# Designing a Binder for an S4 Domain Protein

Our target is an RNA-binding S4 domain-containing protein from Bacteroidota, and the stretch shown may be just one domain of it. S4 domains are small folds best known for binding RNA. The binder is a minibinder of 93 residues, built mostly from helices.

Target sequence: MEVRADTYLWAIRMYKSRTLASEAIKGGKVKLEGDNFKPSHLVKVGEKYTLTISDIKKIIEVTALIEKRGNFELAQKHYTDHSPPQTKQEKLDSVFFNTNIKRPKGAGRPTKKDRRDIFGFNDPN

Starting binder: DEEDEEEQEEAERIEREGRRFMRRMRRRFERLGLADEFRRLERVYNFFRNADEEDQEEVKNSERFRRFMRMFLTNFGISREDYRQFLRFLFWQ

Computed backbone of the complex, before any changes:
């Protein structure tokens, strides 16, 4: 069996579509043994991939090839997770950057007019 | 396989719709001087596009996610329709 890296990563449910997987590879968000590679790279058992998603790193080792997207349980049978341990707090910090979300200075609370402008990108006014 | 092709086509359609939605939101936020807030929204969107299911469920169920979404709904005037569409694009499978 031969399977492209973008197809493989989609099939093991690391990305929601092949296009997303391909774009991540092209953008350098996925490394093969620390190096950039092409989405068309044919995956081999034993290869280690590092995925970076919103500063969250996943490290997987290929243990079996798959080209059709299965459920989560099936996907897990085709790789070993070597990702460094992350606490829930660290993961949340990576995604949200800061827990204190405030309006920018000068924006203020939306008034009736401001709400119309924000909500009504089709507003005739 | 016909099921795989249909699933792939739906995924591509949702992806295109989500990208179009985010471009529309970017333009609106930028016009309002809220570019930093849009970058935070975009970070959450990209996380759910690319994270595995376990990480998605953990973040989805967190108090920080609920606070984040409440802030955008109440303080930045995101319409209920846009809010529902944003959640749809975050949580589709």
């Amino acid at each position: 069996m031969e399977v492209r890296a973008d197809t493989y990563l989609w099939a093991i449910r690391m990305y929601k579509s092949r296009t997303l997987a391909s774009e991540a590879i092209k953008g350098g968000k996925v490394k093969l043994e620390g190096d950039n590679f092409k989405p068309s790279h044919l995956v081999k058992v034993g290869e280690k991939y590092t995925l970076t998603i919103s500063d969250i790193k996943k490290i997987i080792e290929v243990t079996a090839l798959i080209e059709k997207r299965g459920n989560f349980e099936l996907a897990q049978k085709h790789y070993t997770d070597h990702s460094p341990p992350q606490t829930k707090q660290e993961k949340l910090d990576s995604v949200f950057f800061n827990t204190n979300i405030k309006r920018p200075k000068g924006a203020g609370r939306p008034t009736k007019k401001d709400r119309r402008d924000i909500f009504g990108f089709n507003d005739p006014n | 396989d016909e099921e795989d092709e249909e699933e792939q086509e739906e995924a591509e359609r949702i992806e295109r719709e989500g990208r179009r939605f985010m471009r529309r939101m970017r333009r609106r936020f930028e016009r309002l001087g809220l570019a930093d807030e849009f970058r935070r929204l975009e970070r959450v969107y990209n996380f759910f596009r690319n994270a595995d299911e376990e990480d998605q469920e953990e973040v989805k169920n967190s108090e920080r996610f609920r606070r984040f979404m409440r802030m955008f709904l109440t303080n930045f005037g995101i319409s209920r329709e846009d809010y529902r569409q944003f959640l749809r694009f975050l949580f589709w499978q």

The site has two characters. One is basic: Arg13, Lys16, Arg18, Lys58, Lys68, Arg69, Lys88 and Lys91 spread positive charge across it, with Glu23 and Asp93 as acidic exceptions. The other is greasy: Leu92, Val95, Phe96 and Ile101 run from the end of a helix into a loop.

Everything here, structures and outcomes alike, is computed; no experiment has confirmed any of it. At each step, mutations go into the working design, meaning the best one so far.

## 1. Arg40Lys, Asp55Glu, Asn75Leu, Phe89Met

In the binder, Arg40 on helix 2 rests against target Ile101. Asp55 on helix 3 forms salt bridges with Lys58 and Lys91. Asn75 on helix 4 uses its backbone to hydrogen-bond Arg103, and Phe89 on helix 5 only grazes Lys16.

The quadruple variant is predicted to lose affinity for the target, so the working design stays. The model settles on no trustworthy placement for it, which leaves no new contacts to read. Two of these swaps even preserve charge, so the cause stays open.

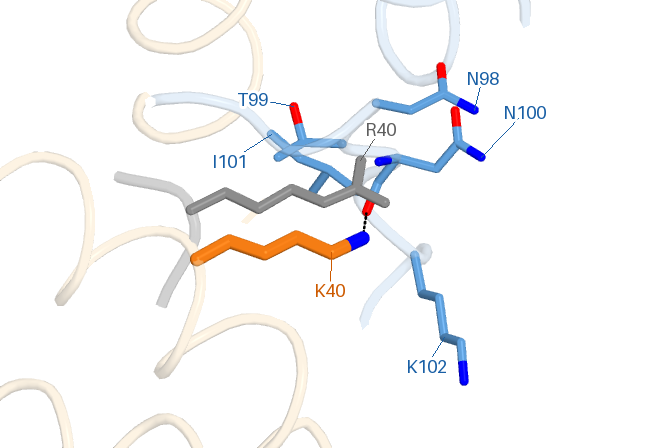
Arg40Lys near target residues Thr99 and Ile101, with the old side chain in gray, the new one in orange and the target in blue. Only one of the repeated predictions is pictured each time, with dashes for its possible hydrogen bonds; the text goes by what most predictions agree on, which may be fewer bonds.

## 2. Gln8Tyr, Arg40Gln

Binder Gln8, on helix 1, lies against target Arg18. Arg40 is still the residue resting on Ile101.

The binding call for this pair is a predicted improvement relative to the working design, and both mutations carry forward. Tyr8 keeps the contact with Arg18. Gln40 now hydrogen-bonds the backbone of Val95 and Phe97 and leans on Phe96. A neutral, polar side chain probably suits that stretch of exposed backbone, though the pair can't be separated.

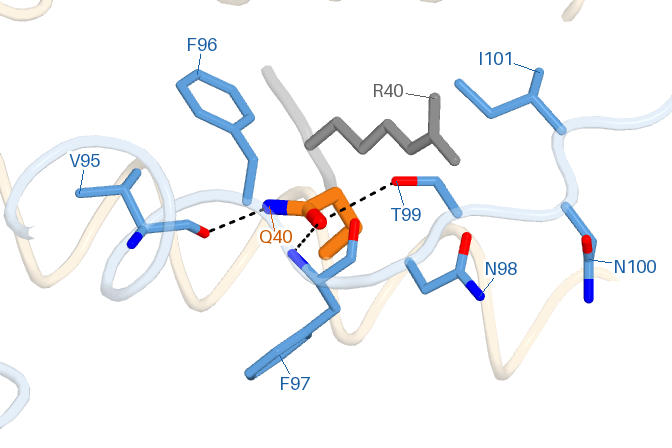
Arg40Gln beside target residues Val95, Phe96, Phe97 and Ile101.

## 3. Ala11Asp, Thr74Arg, Asn75Arg

Binder Ala11, on helix 1, touches target Ser17. On helix 4, Thr74 has no lasting contact and Asn75 just brushes Ile101.

For this variant, the predicted target affinity versus the working design is higher, and all three mutations are kept. Asp11 gains a hydrogen bond to Trp10 and a salt bridge with Arg69, while Arg75 settles against Pro104. Arg74 still reaches nothing. An acid facing a basic patch is a plausible contributor, but the step doesn't isolate it.

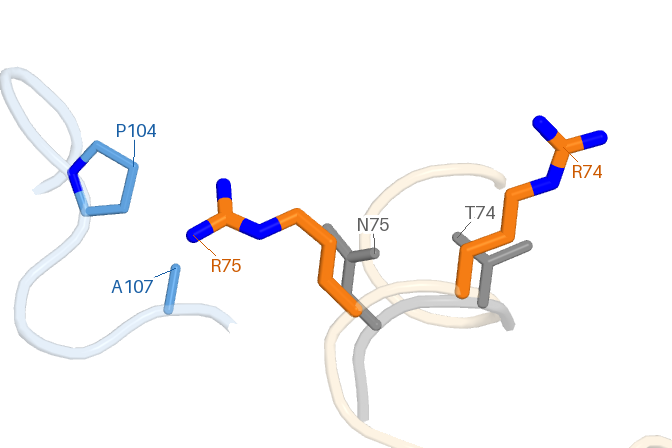
Asn75Arg and Thr74Arg near target residues Pro104 and Ala107, with the old binder laid onto the new pose.

## 4. Leu32Ala, Gln56Ala, Arg64Glu

Leu32, on helix 1, has no lasting contact with the target. Gln56, on helix 3, hydrogen-bonds Lys16. Arg64, on helix 4, lies on Leu92 and Phe96, pairs with Asp93 and hydrogen-bonds the backbone of Phe96.

This form of the binder is predicted to grip the target less tightly, and it is set aside. Ala56 loses the link to Lys16. Glu64 still covers Leu92 and Phe96, but its salt bridge is gone, and the binder sits differently. Placing an acid near acidic Asp93 likely hurts.

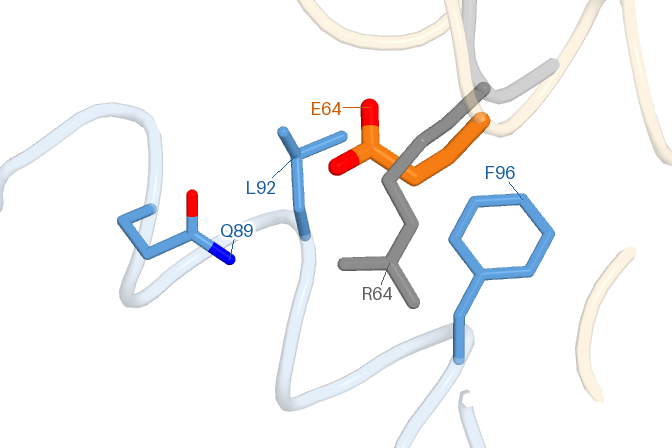
Arg64Glu near target residues Gln89, Leu92 and Phe96, with the old binder laid onto the new pose.

## 5. Arg28Ala, Phe65Leu, Phe68Tyr

Arg28, on helix 1, makes no lasting contact. Phe65 and Phe68, both on helix 4, press against target Phe96.

The triple variant is predicted to lose a great deal of affinity for the target, so the working design stands. Yet Leu65 and Tyr68 both still meet Phe96, and a new salt bridge even forms between binder Glu37 and target Arg103. The binder has moved on the surface, but the contacts don't explain so large a drop.

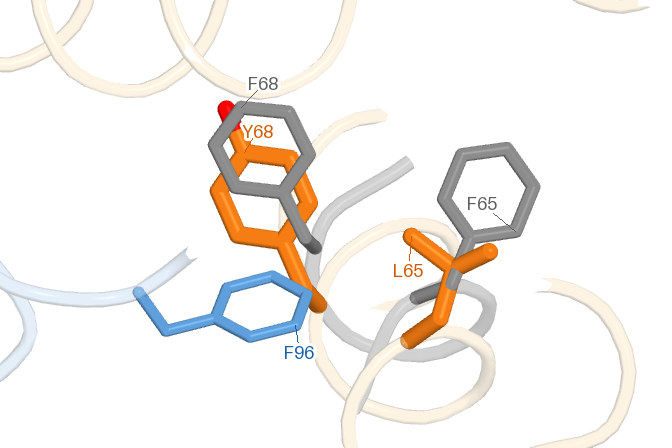
Phe68Tyr and Phe65Leu around target residue Phe96.

## 6. Arg28Asn, Glu53Val

Arg28 is again without a lasting contact. Glu53, on helix 3, forms a salt bridge with target Arg13 and lies against Phe72.

The binding call is predicted to be weakened relative to the working design, which remains unchanged. Val53 keeps the contact with Phe72 but cannot pair with Arg13, and Asn28 touches nothing. Losing the charge at position 53 is the likelier reason, since position 28 contacts no target residue before or after.

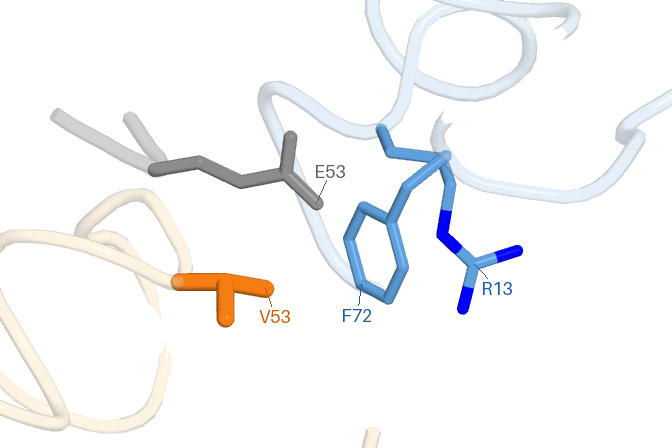
Glu53Val near target residues Arg13 and Phe72.

## 7. Arg19Tyr, Asp52Thr, Glu58Gln, Ser79Met

Arg19, on helix 1, pairs with target Glu23. Asp52, in a loop, touches Met14 and pairs with Lys58. Glu58, on helix 3, lies on Lys88 and pairs with Lys91. Ser79, in another loop, contacts nothing lasting.

For this variant, the predicted target affinity versus the working design is far lower, and none of it is kept. The model finds no dependable pose. Neutral Tyr19 and Thr52 can't form the old salt bridges, which may contribute, but the step bundles too much to say more.

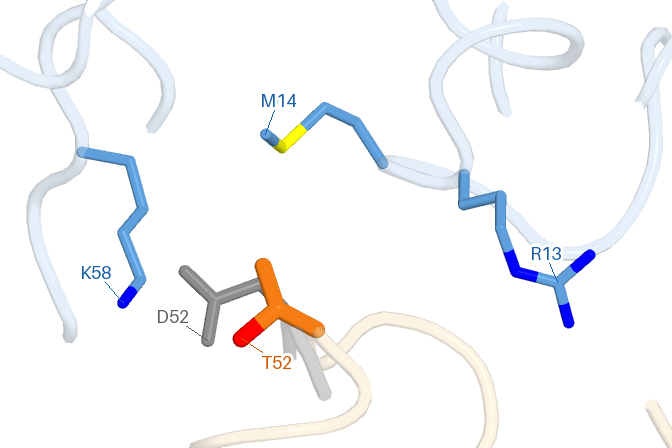
Asp52Thr near target residues Arg13, Met14 and Lys58.

## 8. Phe29Val, Arg64Ile, Arg75Phe

Phe29, on helix 1, has no lasting target contact. Arg64 makes its salt bridge with Asp93 and its contacts with Leu92 and Phe96. Arg75 rests against Pro104.

This form is predicted to hold the target less tightly, so the working design is retained. Ile64 still covers Leu92 and Phe96 but gives up Asp93. Phe75 ends up against Pro110 as the whole binder moves. A greasy side chain at 64 keeps the contact yet drops the charge pairing, a probable part of the loss.

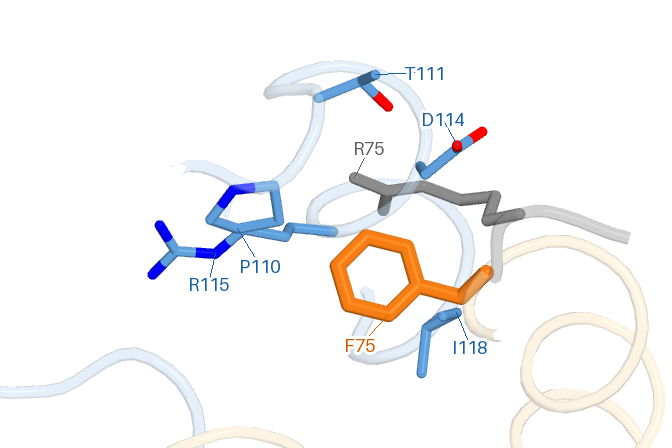
Arg75Phe near target residues Pro110, Asp114 and Ile118, with the old binder laid onto the new pose.

## 9. Arg31Phe, Leu32Glu, Leu90Glu

Arg31 and Leu32, on helix 1, make no lasting contact with the target. Leu90, on helix 5, hydrogen-bonds Lys16 through its backbone.

The triple variant is predicted to lose much of its affinity for the target and is dropped. Again, there is no reliable pose to inspect. Glu90 would put an acid near basic Lys16, which sounds favorable, so the known contacts offer no explanation.

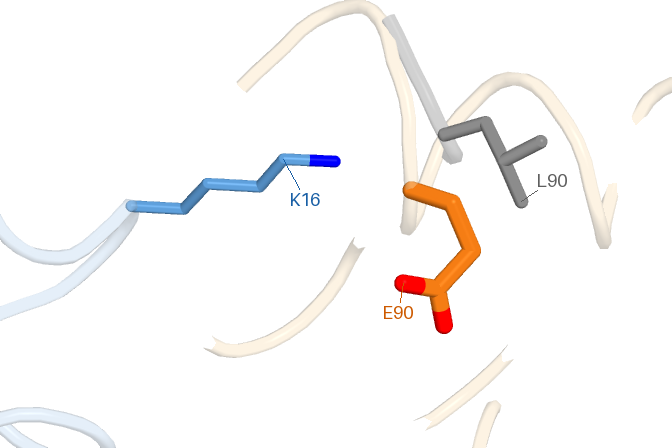
Leu90Glu near target residue Lys16.

## 10. Val44Trp, Phe68Lys, Met71Phe

Val44, on helix 2, and Phe68, on helix 4, both press against target Phe96. Met71, also on helix 4, rests on Ile101.

The binding call is predicted to be strongly weakened relative to the working design, which stays in place. Trp44 still meets Phe96, but Lys68 moves to Phe97 and Phe71 loses Ile101. A charged lysine is probably a poor stand-in for an aromatic ring beside Phe96.

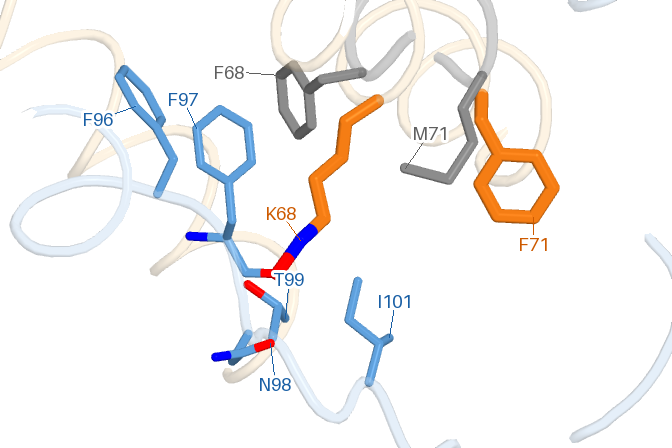
Phe68Lys and Met71Phe near target residues Phe96, Phe97 and Ile101.

## 11. Arg19Glu, Phe29Val, Phe65Leu

Arg19 pairs with target Glu23, Phe29 has no lasting contact, and Phe65 lies against Phe96.

For this variant, the predicted target affinity versus the working design is lower, and the mutations are discarded. Glu19 loses its partner, while Leu65 touches Phe119 as well as Phe96. The binder shifts, and Arg49 comes away from Lys16. Acid facing acid at position 19 is a likely contributor.

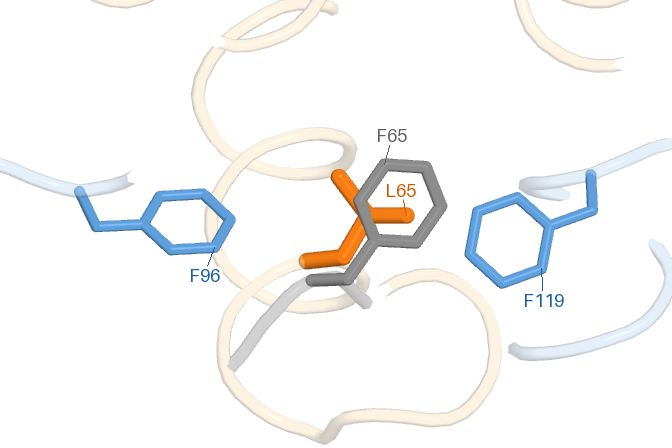
Phe65Leu near target residues Phe96 and Phe119, with the old binder laid onto the new pose.

## 12. Glu53Tyr, Arg64Trp, Gly77Ala

Glu53 pairs with target Arg13 and touches Phe72. Arg64 pairs with Asp93 and covers Leu92 and Phe96. Gly77, in a loop, grazes Phe119.

This form is predicted to grip the target far less tightly, so the working design holds. Tyr53 keeps only Phe72, and Trp64 keeps only Phe96. Both replacements are neutral, so the salt bridges with Arg13 and Asp93 vanish together, a reasonable suspect for the loss.

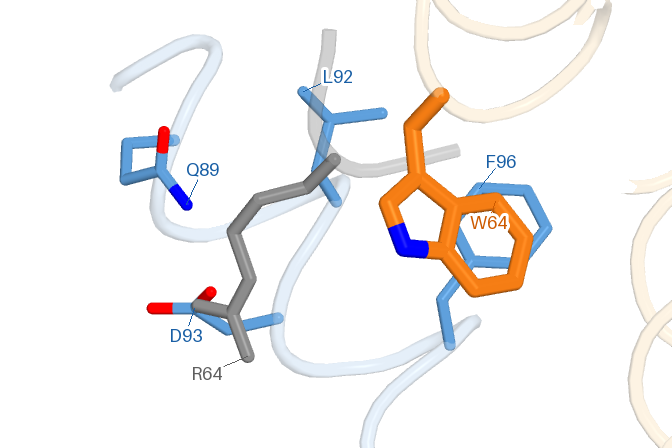
Arg64Trp near target residues Leu92, Asp93 and Phe96.

## 13. Asp1Arg, Tyr8Phe, Phe65His

Asp1, at the start of the chain, grazes target Lys68. Tyr8 lies against Trp10 and Arg18 and hydrogen-bonds Arg18. Phe65 sits on Phe96.

The triple variant is predicted to lose much of its affinity for the target and goes no further. Phe8 retains both neighbors but, without a hydroxyl, loses the hydrogen bond. His65 still meets Phe96. Elsewhere, Gln56 lets go of Lys16. The missing hydroxyl may matter, but it isn't isolated here.

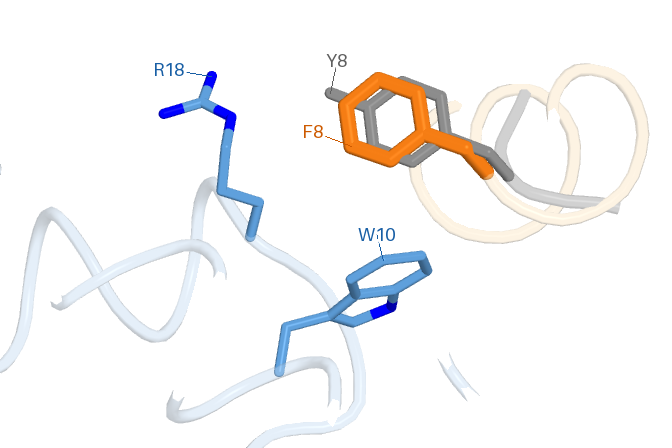
Tyr8Phe near target residues Trp10 and Arg18, with the old binder laid onto the new pose.

## 14. Glu12Ile, Leu32Val, Arg64Lys

Glu12, on helix 1, hydrogen-bonds Thr19 and the backbone of Arg18 and Thr19. Leu32 has no lasting contact. Arg64 keeps its pairing with Asp93.

The binding call is predicted to be strongly weakened relative to the working design, which is unchanged. No dependable pose emerges. Ile12 has no polar group to replace those hydrogen bonds, a likely cost. Lys64 keeps the positive charge, so charge alone doesn't account for the result.

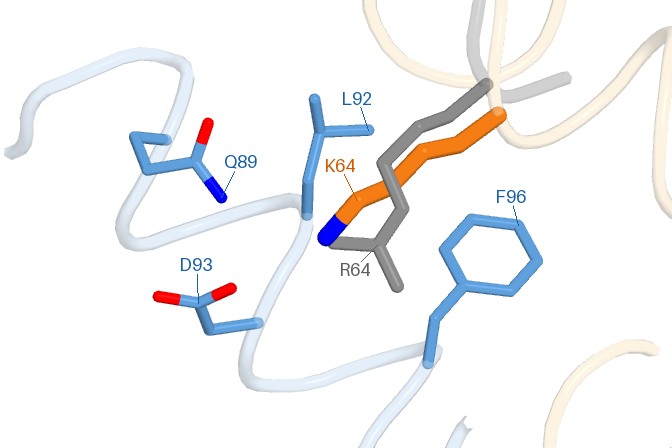
Arg64Lys near target residues Leu92, Asp93 and Phe96.

## 15. Asp4Ser, Glu7Arg, Asp36Arg

Asp4, on helix 1, touches target Lys68 and pairs with it. Glu7, one turn along, grazes Trp10 and Arg69. Asp36, on helix 2, has no lasting contact.

For this variant, the predicted target affinity versus the working design is far higher, and all three mutations carry forward. Ser4 still touches Lys68. Arg7 lies on Arg69 despite the like charges nearby, and Arg36 pairs with Asp117. That new pairing may help, but the contacts don't fully explain so large a gain.

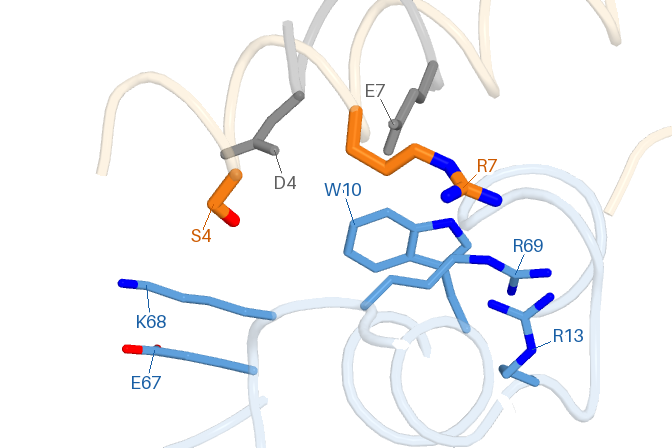
Glu7Arg and Asp4Ser near target residues Arg13, Lys68 and Arg69.

## 16. Glu15Asp, Glu37Ala, Arg49Met, Glu58Leu

Glu15, on helix 1, hydrogen-bonds target Ser17 and touches Leu20. Glu37, on helix 2, grazes Arg116. Arg49, also on helix 2, crowds like-charged Lys16. Glu58 lies on Lys88 and pairs with Lys91.

This form is predicted to grip the target more tightly, and it becomes the working design. Asp15 keeps its contacts, and Ala37 reaches Ile101. Met49 touches Lys16 and Leu20, while Leu58 covers Lys88, Lys91 and Leu92. Removing the like charge beside Lys16 probably helps, though the mutations arrive together.

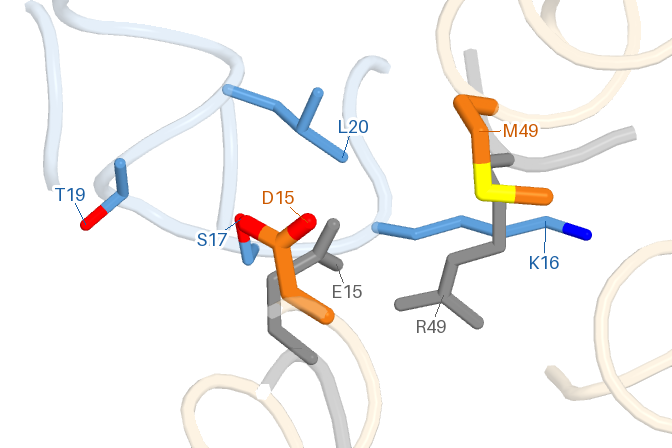
Glu15Asp and Arg49Met near target residues Lys16, Ser17 and Leu20.

## What this target wants

The last working design is also the best overall, predicted to bind far more strongly than the start.

Final binder: DEESEERYEEDERIDREGRRFMRRMRRRFERLGLARAFRQLERVYNFFMNADEEDQELVKNSERFRRFMRMFLRRFGISREDYRQFLRFLFWQ

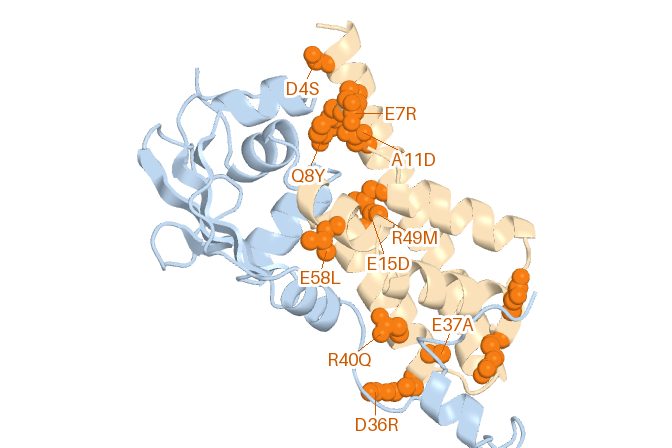
The whole final complex, with the target in pale blue, the binder in pale orange and the side chains that differ from the start as orange spheres.

The predictions favor matching charge to each patch. Glu53 faces Arg13, Arg19 faces Glu23, and Arg64 faces Asp93; every replacement tried at these positions falls in a weaker variant, though always alongside other mutations. Position 64 seems to want arginine itself, since even lysine fares badly in company.

Around Phe96, aromatic Phe65 and Phe68 look worth keeping, and a charge at 68 looks risky. Polar side chains suit helix 1 and the loop backbone: Tyr8, Asp11, Glu12 and Gln40 all make hydrogen bonds there.

Not every charge is needed. Leu58 and Met49 belong to the best design, so greasy side chains can work beside lysines, and Arg7 shows that like charges nearby are not always disqualifying. Finally, be careful away from the interface: every change at Leu32, which has no lasting target contact, sits in a weaker variant, for reasons the contacts can't show.